Shaping a nanobody against FliW

A phenylalanine on a loop of FliW, a flagellar assembly factor from Fictibacillus, is where two loops of the starting nanobody meet, CDR2 bringing aromatic rings and CDR3 a leucine. The site continues across neighbouring strands to loops bearing arginines.

The target sequence, possibly one domain of the protein, is: MKLKTKFHGEIEMEQSNIITFEHGIPGFEEEREFIILPFEDTPFSILQSVKTAELAFVTTDPFMYFKDYDFTLPDSVVEGLEIKEQQDVFVQVIVTLRDELSKSTANLQAPVVINKVNNQGKQVVLNDRNYTPRHELFAEAAAERGV

The starting nanobody is: QVQLVESGGGLVQAGGSLRLSCAASGRTSSTSAYGWFRQAQGKEREFVATIYVDIGHTYYTNSVKGRFTISRDDATNTVYLQMNSLKPEDTAIYYCAATTAIGIGLPVHPLDYDYWGQGTQVTVSS

Predicted starting complex, target first:
């Protein structure tokens, strides 16, 4: 099937690549189907709406940037996504890319959790005060490299 | 590189209507979303409404849903907030904001926005 996208033009895709968000994403409850595309030449991905070509979120693997990032999924989320094993879980976080990249942020408070076996996803709001919607993505890496 | 100028504030009786305007100028072509925020005396600045440029998607704080409408005229780079059925608790300085960030989630926090106007006072008398 053909899909119009925000950053990749028109692409061919398989129905099996569609990730279903039963209740959408908070603030976008009418958007229930997404795919993940690489953001070429970057470590980021694009969570692209199937319905709305101009709606796409930039995402990344939070564990690549935040070594201490750790959370427990609520039982209701595990049941709702039909998660049977931890290795079936794919985690992304929405990134806000700024013109000054050192000010770019990741939403660690609300990871996007996907069951890779059935392609069901949910943006889960965590109840941990250590995580906010705006963790600086590059500040720690820049400080560690001496830049 | 985005300048924002609000207008249309003033004094209005409860139940009345006002339309705020926000004229955007400068490098507006990279703007991904506009928002309206408000700050009542003694309170923190709070989210009112946002509109995404490319898709036209709108989102509202619960207390204004159904009464306020955010819109944008692409030809004039003007963002509007139509405020109907005004209540005394809507009294605040209203700020227009813009972001050029890419990939943004729902931009409901002041820190999600890069550029701000000076604000316009809205006073709703009982």

All structures and outcomes here are computed, and no experiment backs any statement about binding. Numbering runs sequentially along each chain rather than by an antibody scheme. Every mutation is in the nanobody, and each candidate is built from and compared with the reference, the best design so far.

What happens with I104F, H109D and L111E together in CDR3? Ile104 rests on FliW's Thr96, while His109 and Leu111 lie against its Arg134, and the backbone of Leu111 hydrogen-bonds to its Arg98. The result is a predicted gain, and this candidate becomes the reference. The contacts persist, and Asp109 adds a salt bridge to Arg134. Acids plausibly suit this positive patch, though the credit cannot be divided among the mutations.

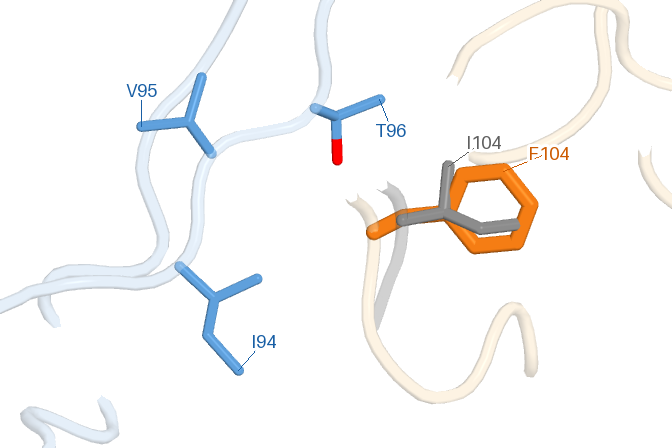
I104F beside FliW's Ile94, Val95 and Thr96, with the old side chain gray, the new one orange and target residues blue. In every panel, a dashed line is a polar contact in that particular model; the discussion ignores those that don't recur across predictions.

How does D54Y fare in CDR2? Asp54 forms a salt bridge with the target's Lys6, although it also sits near the like-charged Glu54 of FliW. The candidate is a poorer predicted binder. Tyrosine leans on that glutamate but gives up the bridge, which suggests that the charge pair is worth more than the new packing.

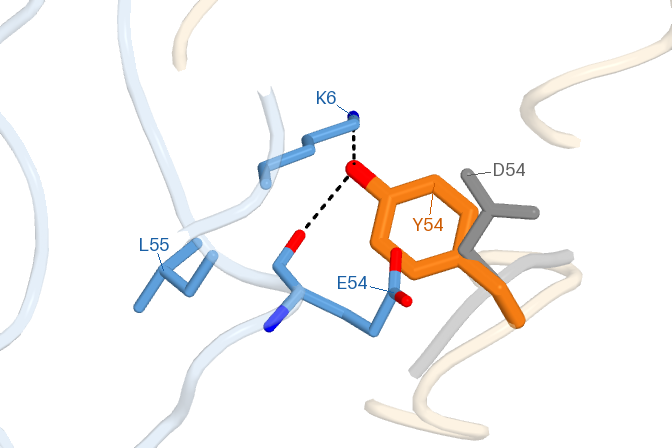
D54Y with the target's Lys6, Glu54 and Leu55.

What do G105M and E111W bring? Gly105 only grazes FliW's Phe28, Phe57 and Ile94, and Glu111 touches its Arg134 while bonding through the backbone to Arg98. They bring a large predicted loss. Met105 reaches the target's Ile25, Phe57, Ile94 and Gln123, and Trp111 adds contact with its Lys103, but the nanobody's Ala101 comes away from Arg98. The added bulk may displace the loop, so more contact need not mean a better fit.

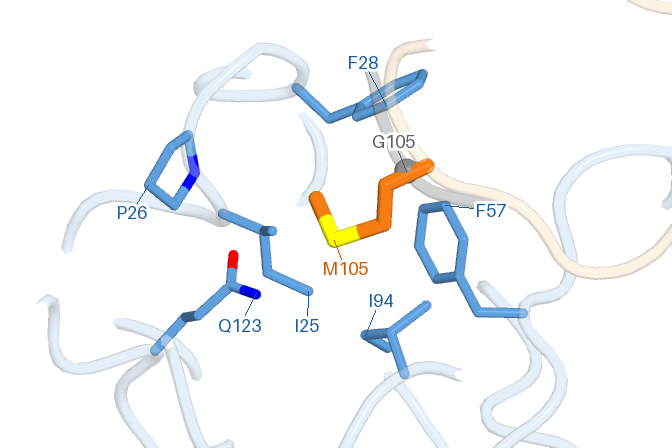
G105M among FliW's Ile25, Phe28, Phe57, Ile94 and Gln123.

Consider I102T with G103I: what follows? Ile102 lies against the target's Leu97 and pairs with it backbone to backbone, as Gly103 does with the target's Val58. This is a far poorer predicted binder, with no reliable placement on FliW. Backbone pairing demands a close approach, which a branched side chain at 103 could obstruct, and threonine at 102 offers less hydrophobic surface.

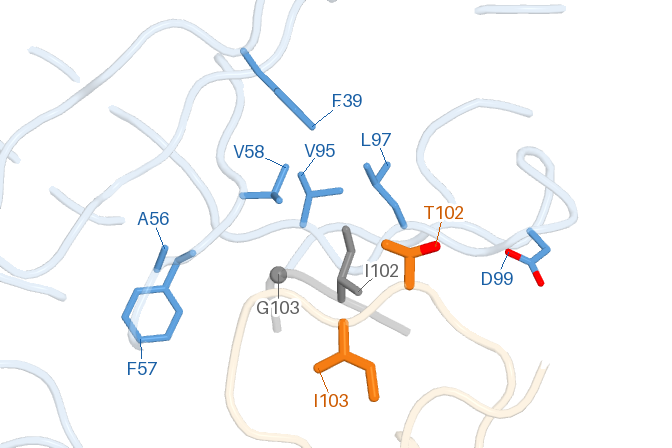
I102T and G103I near the target's Phe57, Val58, Val95 and Leu97.

Where do I55K, G105P and D112E lead? Ile55 contacts FliW's Glu54 and Leu55, Gly105 skims its Phe57 and neighbours, and Asp112 makes a salt bridge with its Arg134. The predicted loss is large, and the model cannot settle on a bound arrangement. Proline restricts the backbone where glycine frees it, making it one suspect, but the other mutations could contribute.

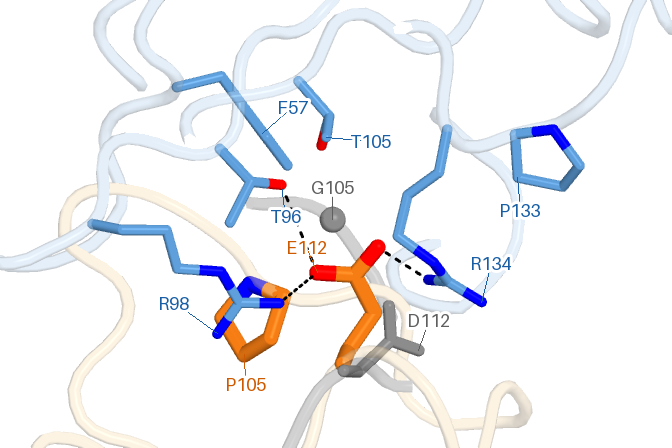
D112E and G105P with FliW's Phe57, Thr96, Arg98 and Arg134.

How do leucines at two CDR3 positions, F104L and E111L, compare? Phe104 sits on the target's Thr96, and Glu111 meets its Arg98 and Arg134. The pair gives a predicted loss. Leu111 keeps those contacts, but Leu104 only brushes FliW's Phe57, Val95 and Thr96, and the nanobody's Gly103 loses its backbone bond to Val58. The disturbance appears to centre on 104.

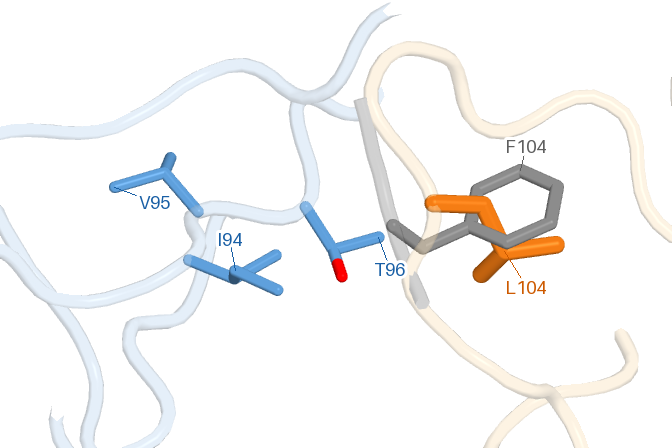
F104L, from the double mutant, beside the target's Ile94, Val95 and Thr96.

And F104L alone, replacing the ring on FliW's Thr96 while Glu111 stays? It too is a poorer predicted binder. The leucine again makes only glancing contact, and the bond from Gly103 to the target's Val58 again disappears. This mutation is therefore enough to do the damage, perhaps because the ring helps position the adjacent backbone.

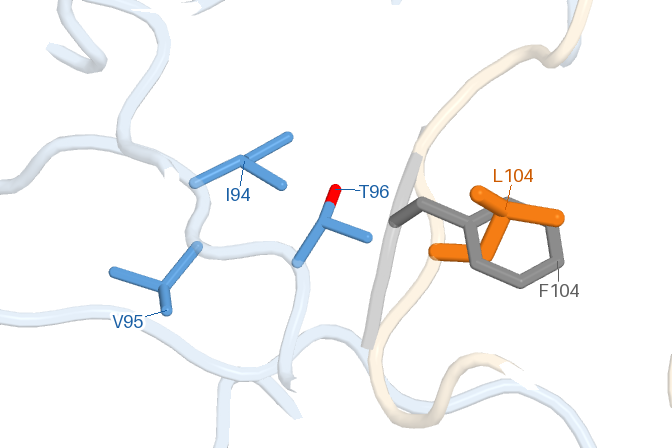
F104L as a single mutation, with FliW's Ile94, Val95 and Thr96.

What about F104T, which puts a small polar residue where phenylalanine meets the target's Thr96? Here the predicted loss is large. Threonine still touches Thr96, so the contacts alone do not explain it. Phenylalanine outdoes both leucine and threonine, which suggests a preference for a large hydrophobic side chain.

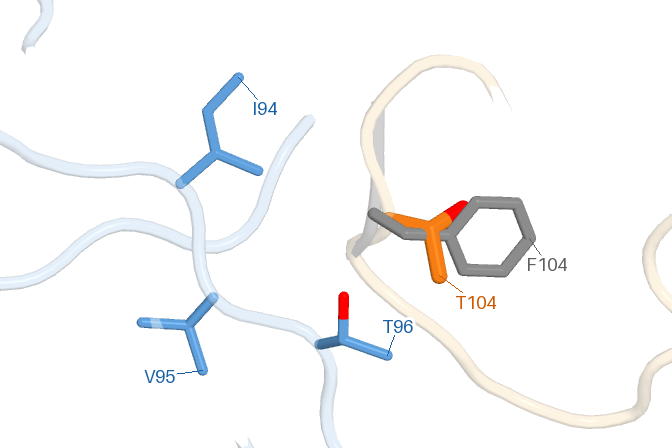
F104T next to the target's Ile94, Val95 and Thr96.

How does the nanobody respond to Y59N and G103R? Tyr59, in CDR2, covers FliW's Gly27, and Gly103 holds the backbone bond to its Val58. The candidate is a much poorer predicted binder, and no dependable complex emerges. Arginine may be too long for a spot so near the strand, while asparagine cannot cover a glycine as a flat ring does.

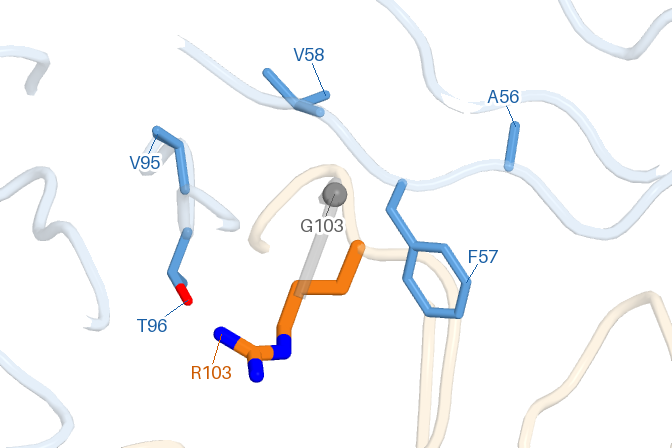
G103R laid onto the earlier design's pose, with FliW's Ala56, Phe57, Val58, Val95 and Thr96.

What comes of I55L, G105L and D109Y? Ile55 touches the target's Glu54 and Leu55, Gly105 hardly meets the surface, and Asp109 pairs with the target's Arg134. A large predicted loss follows. The new leucine at 55 keeps the same partners, Leu105 presses on FliW's Ile25, Phe28, Phe57 and Ile94, and Tyr109 lies on its Pro133 and Arg134. The salt bridges from 109 and from Asp54 both vanish, and the extra packing apparently cannot compensate.

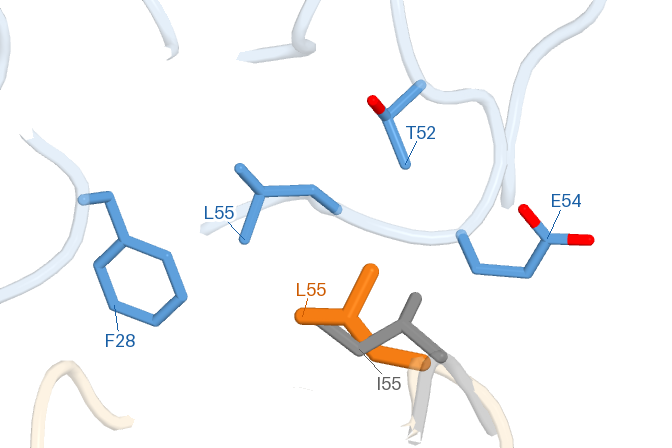
I55L with the target's Phe28, Thr52, Glu54 and Leu55.

Now take D109V, D112Y and D114R: what changes? Asp109 and Asp112 form salt bridges with FliW's Arg134, and Asp114 with its Arg98. This candidate is a far poorer predicted binder, whose position on the target is uncertain. Removing these acids and adding a positive charge probably spoils the match to the arginines, although no single aspartate is tested here.

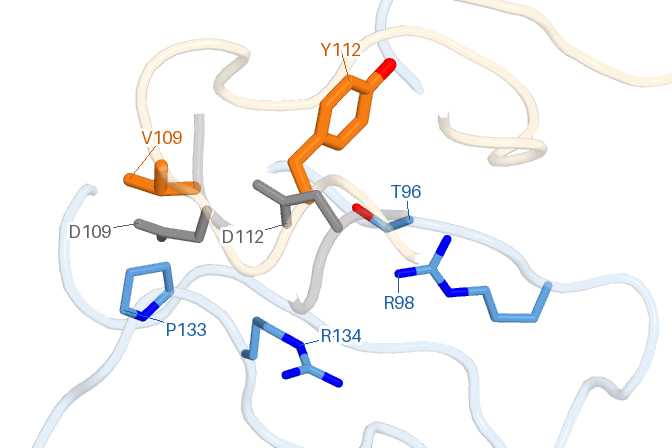
D109V and D112Y near FliW's Thr96, Arg98, Pro133 and Arg134.

What is the effect of A101L, G103A and D114K? Ala101 touches the target's Arg98, Asp114 pairs with that same arginine, and Gly103 bonds to the target's Val58. Together they cause a large predicted loss. Leu101 reaches FliW's Thr96 as well as Arg98, Lys114 pairs with its Asp99, and Asp112 picks up Arg98. Ala103 touches Val58 and bonds to the backbone of the target's Leu97, but Ile102 loses its hold on Leu97 and Asp54 its salt bridge. The loop seems to shift, trading established contacts for less useful ones.

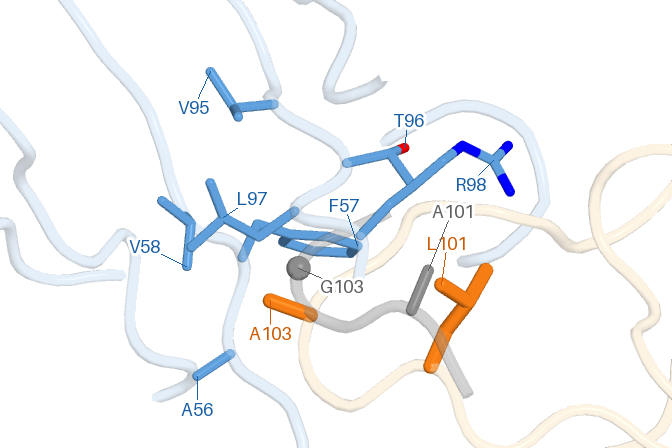
G103A and A101L with the target's Val58, Thr96, Leu97 and Arg98.

What does G103S do by itself, at the glycine that bonds to the backbone of FliW's Val58? It yields a predicted gain and becomes the reference. Ser103 nestles against Val58, hydrogen-bonds to that residue's backbone, and pairs backbone to backbone with the target's Leu97. The gain comes even though Phe104 loses contact with Thr96 and Glu111 its bond to Arg98. Serine is probably small enough to fit while offering a hydroxyl that alanine lacks.

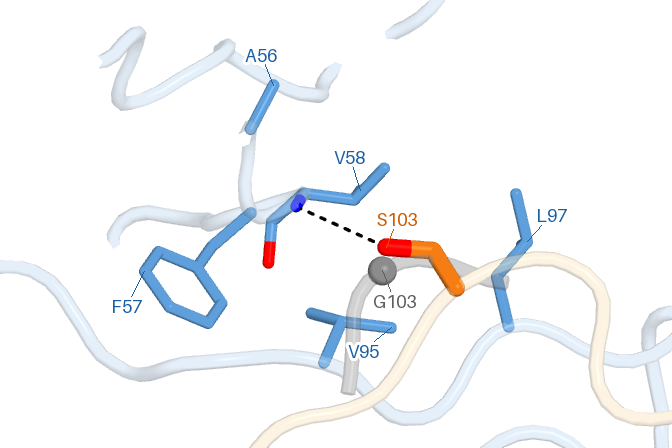
G103S beside FliW's Ala56, Phe57, Val58, Val95 and Leu97.

How do Y52I and L106Y play out? Tyr52 rests on the target's Phe28, and Leu106 on its Gly27. The outcome is a large predicted loss, with no trustworthy docked structure. Moving an aromatic ring from one position to the other may remove useful packing at 52, crowd the surface at 106, or both.

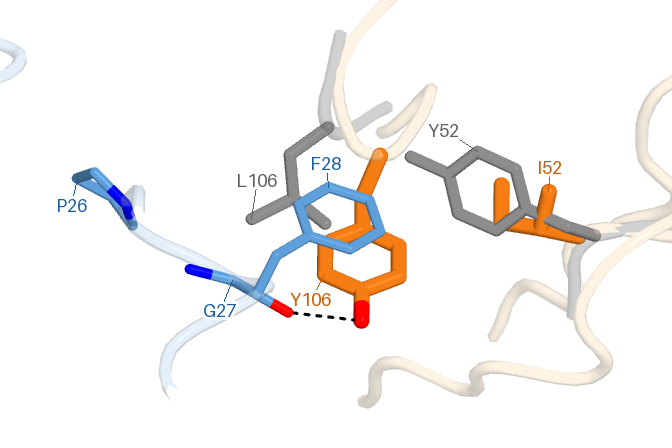
L106Y and Y52I with the target's Pro26, Gly27 and Phe28.

What of serine at another glycine, G105S, where the nanobody just brushes FliW's Phe57 and Ile94? The candidate is a much poorer predicted binder. Ser105 gains firmer contact with Ile94, which does not account for the drop. Since even this small substitution is costly alone, the loop may need glycine's backbone freedom or its lack of bulk, a reading that also fits the methionine, proline and leucine candidates.

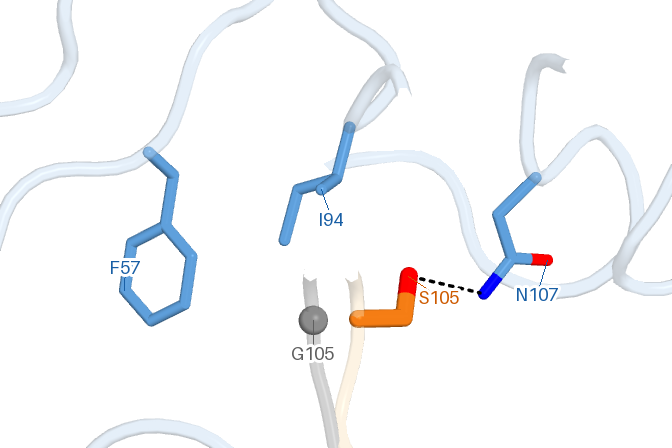
G105S near FliW's Phe57, Ile94 and Asn107.

How does L106T alone turn out, given that Leu106 lies over the target's Gly27? It produces a large predicted loss, and the binding mode can no longer be assigned with confidence. Threonine is shorter and more polar, and likely covers this loop poorly. Taken with the less conclusive tyrosine candidate, this points to a medium-sized aliphatic side chain.

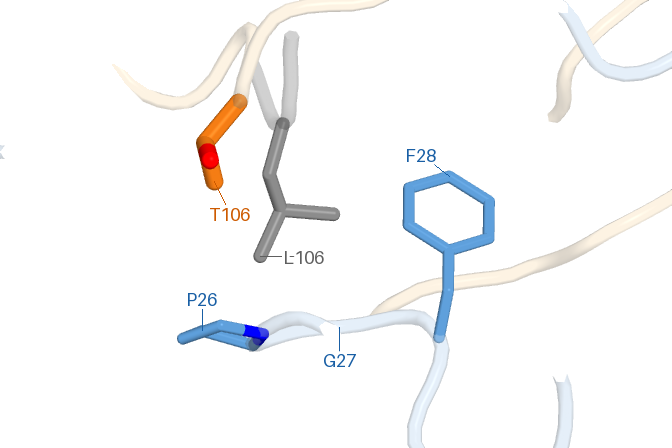
L106T with the target's Pro26, Gly27 and Phe28.

What results from I55L and G105L, this time with D109G? Ile55 meets FliW's Glu54 and Leu55, Gly105 passes lightly over its Phe57 and Ile94, and Asp109 bridges to its Arg134. The combination is a far poorer predicted binder. Leucine at 55 adds contact with the target's Phe28, Leu105 touches Ile94, and Glu111 regains its bond to Arg98. However, Gly109 scarcely reaches Arg134, and Ser103 loses its backbone pairing with Leu97. Those losses and the replacement of Gly105 are plausible causes.

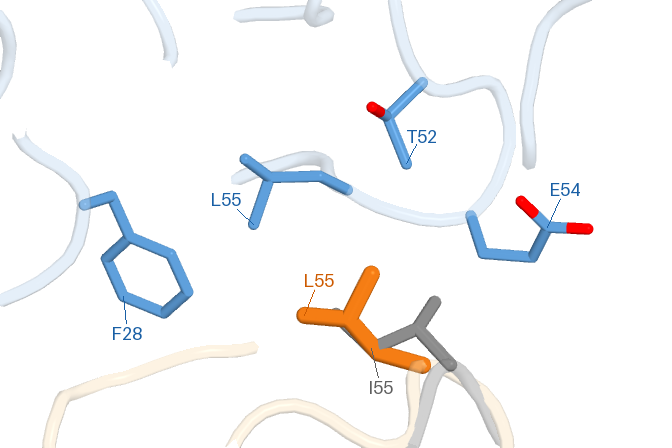
I55L in this combination, beside FliW's Phe28, Thr52, Glu54 and Leu55.

And what of I55V with P107V? Ile55 lies against the target's Glu54 and Leu55, whereas Pro107, in CDR3, has no lasting contact with FliW. This is a better predicted binder and takes over as the reference. Val55 keeps only the contact with Glu54, and Val107 also stays clear of the target, so contacts do not explain the gain. Removing proline might let the loop settle, but neither mutation is tested alone.

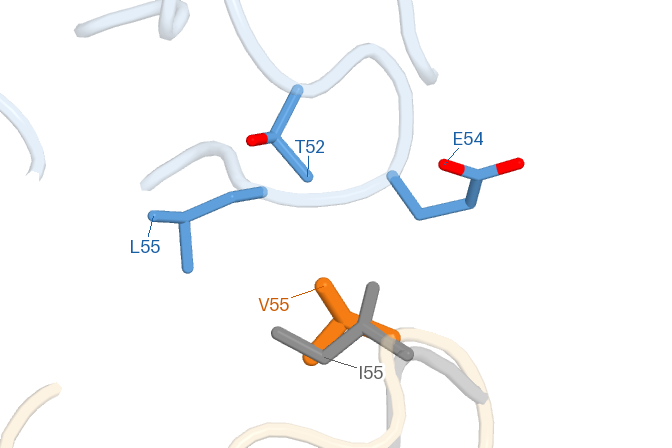
I55V with the target's Thr52, Glu54 and Leu55.

That candidate is the best overall, a far better predicted binder than the start, with a confidently modelled interface. It carries I55V, G103S, I104F, P107V, H109D and L111E.

Its sequence is: QVQLVESGGGLVQAGGSLRLSCAASGRTSSTSAYGWFRQAQGKEREFVATIYVDVGHTYYTNSVKGRFTISRDDATNTVYLQMNSLKPEDTAIYYCAATTAISFGLVVDPEDYDYWGQGTQVTVSS

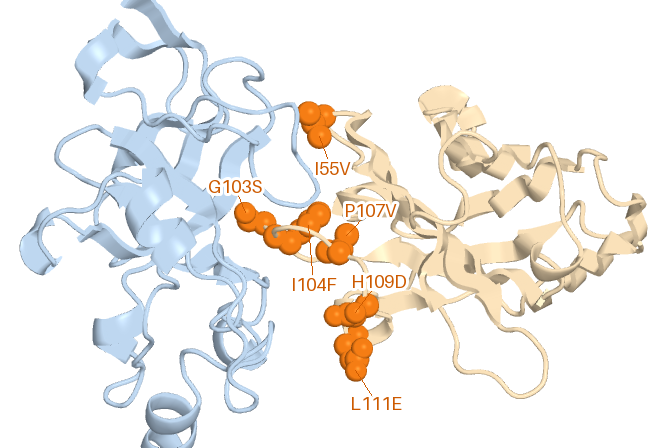
The whole final complex, with FliW pale blue, the nanobody pale orange and the side chains that differ from the start as orange spheres.

So what does FliW want from a binder? Over its Gly27 and Phe28, the predictions favor the rings of Tyr52, His57 and Tyr59 together with the aliphatic Leu106, with His57 also bonding to the backbone of Gly27. Along its Val58 and Leu97, they favor backbone hydrogen bonds from a closely fitting CDR3, with hydrophobic Ile102 and small, polar Ser103. Around its arginines, they favor acids: Asp109, Glu111 and Asp112 at Arg134, and Asp114 beside the small Ala101 at Arg98.

The predictions also favor keeping Asp54, Phe104 and Gly105, because replacing each alone is costly, even though none has a prominent contact in the final model. Valines at 55 and 107 are supported only as a pair. The changes to avoid, on this computed evidence, are any side chain at 105, smaller residues at 104 or 106 and, less certainly, bulk at 103 or loss of the negative charge facing the arginines.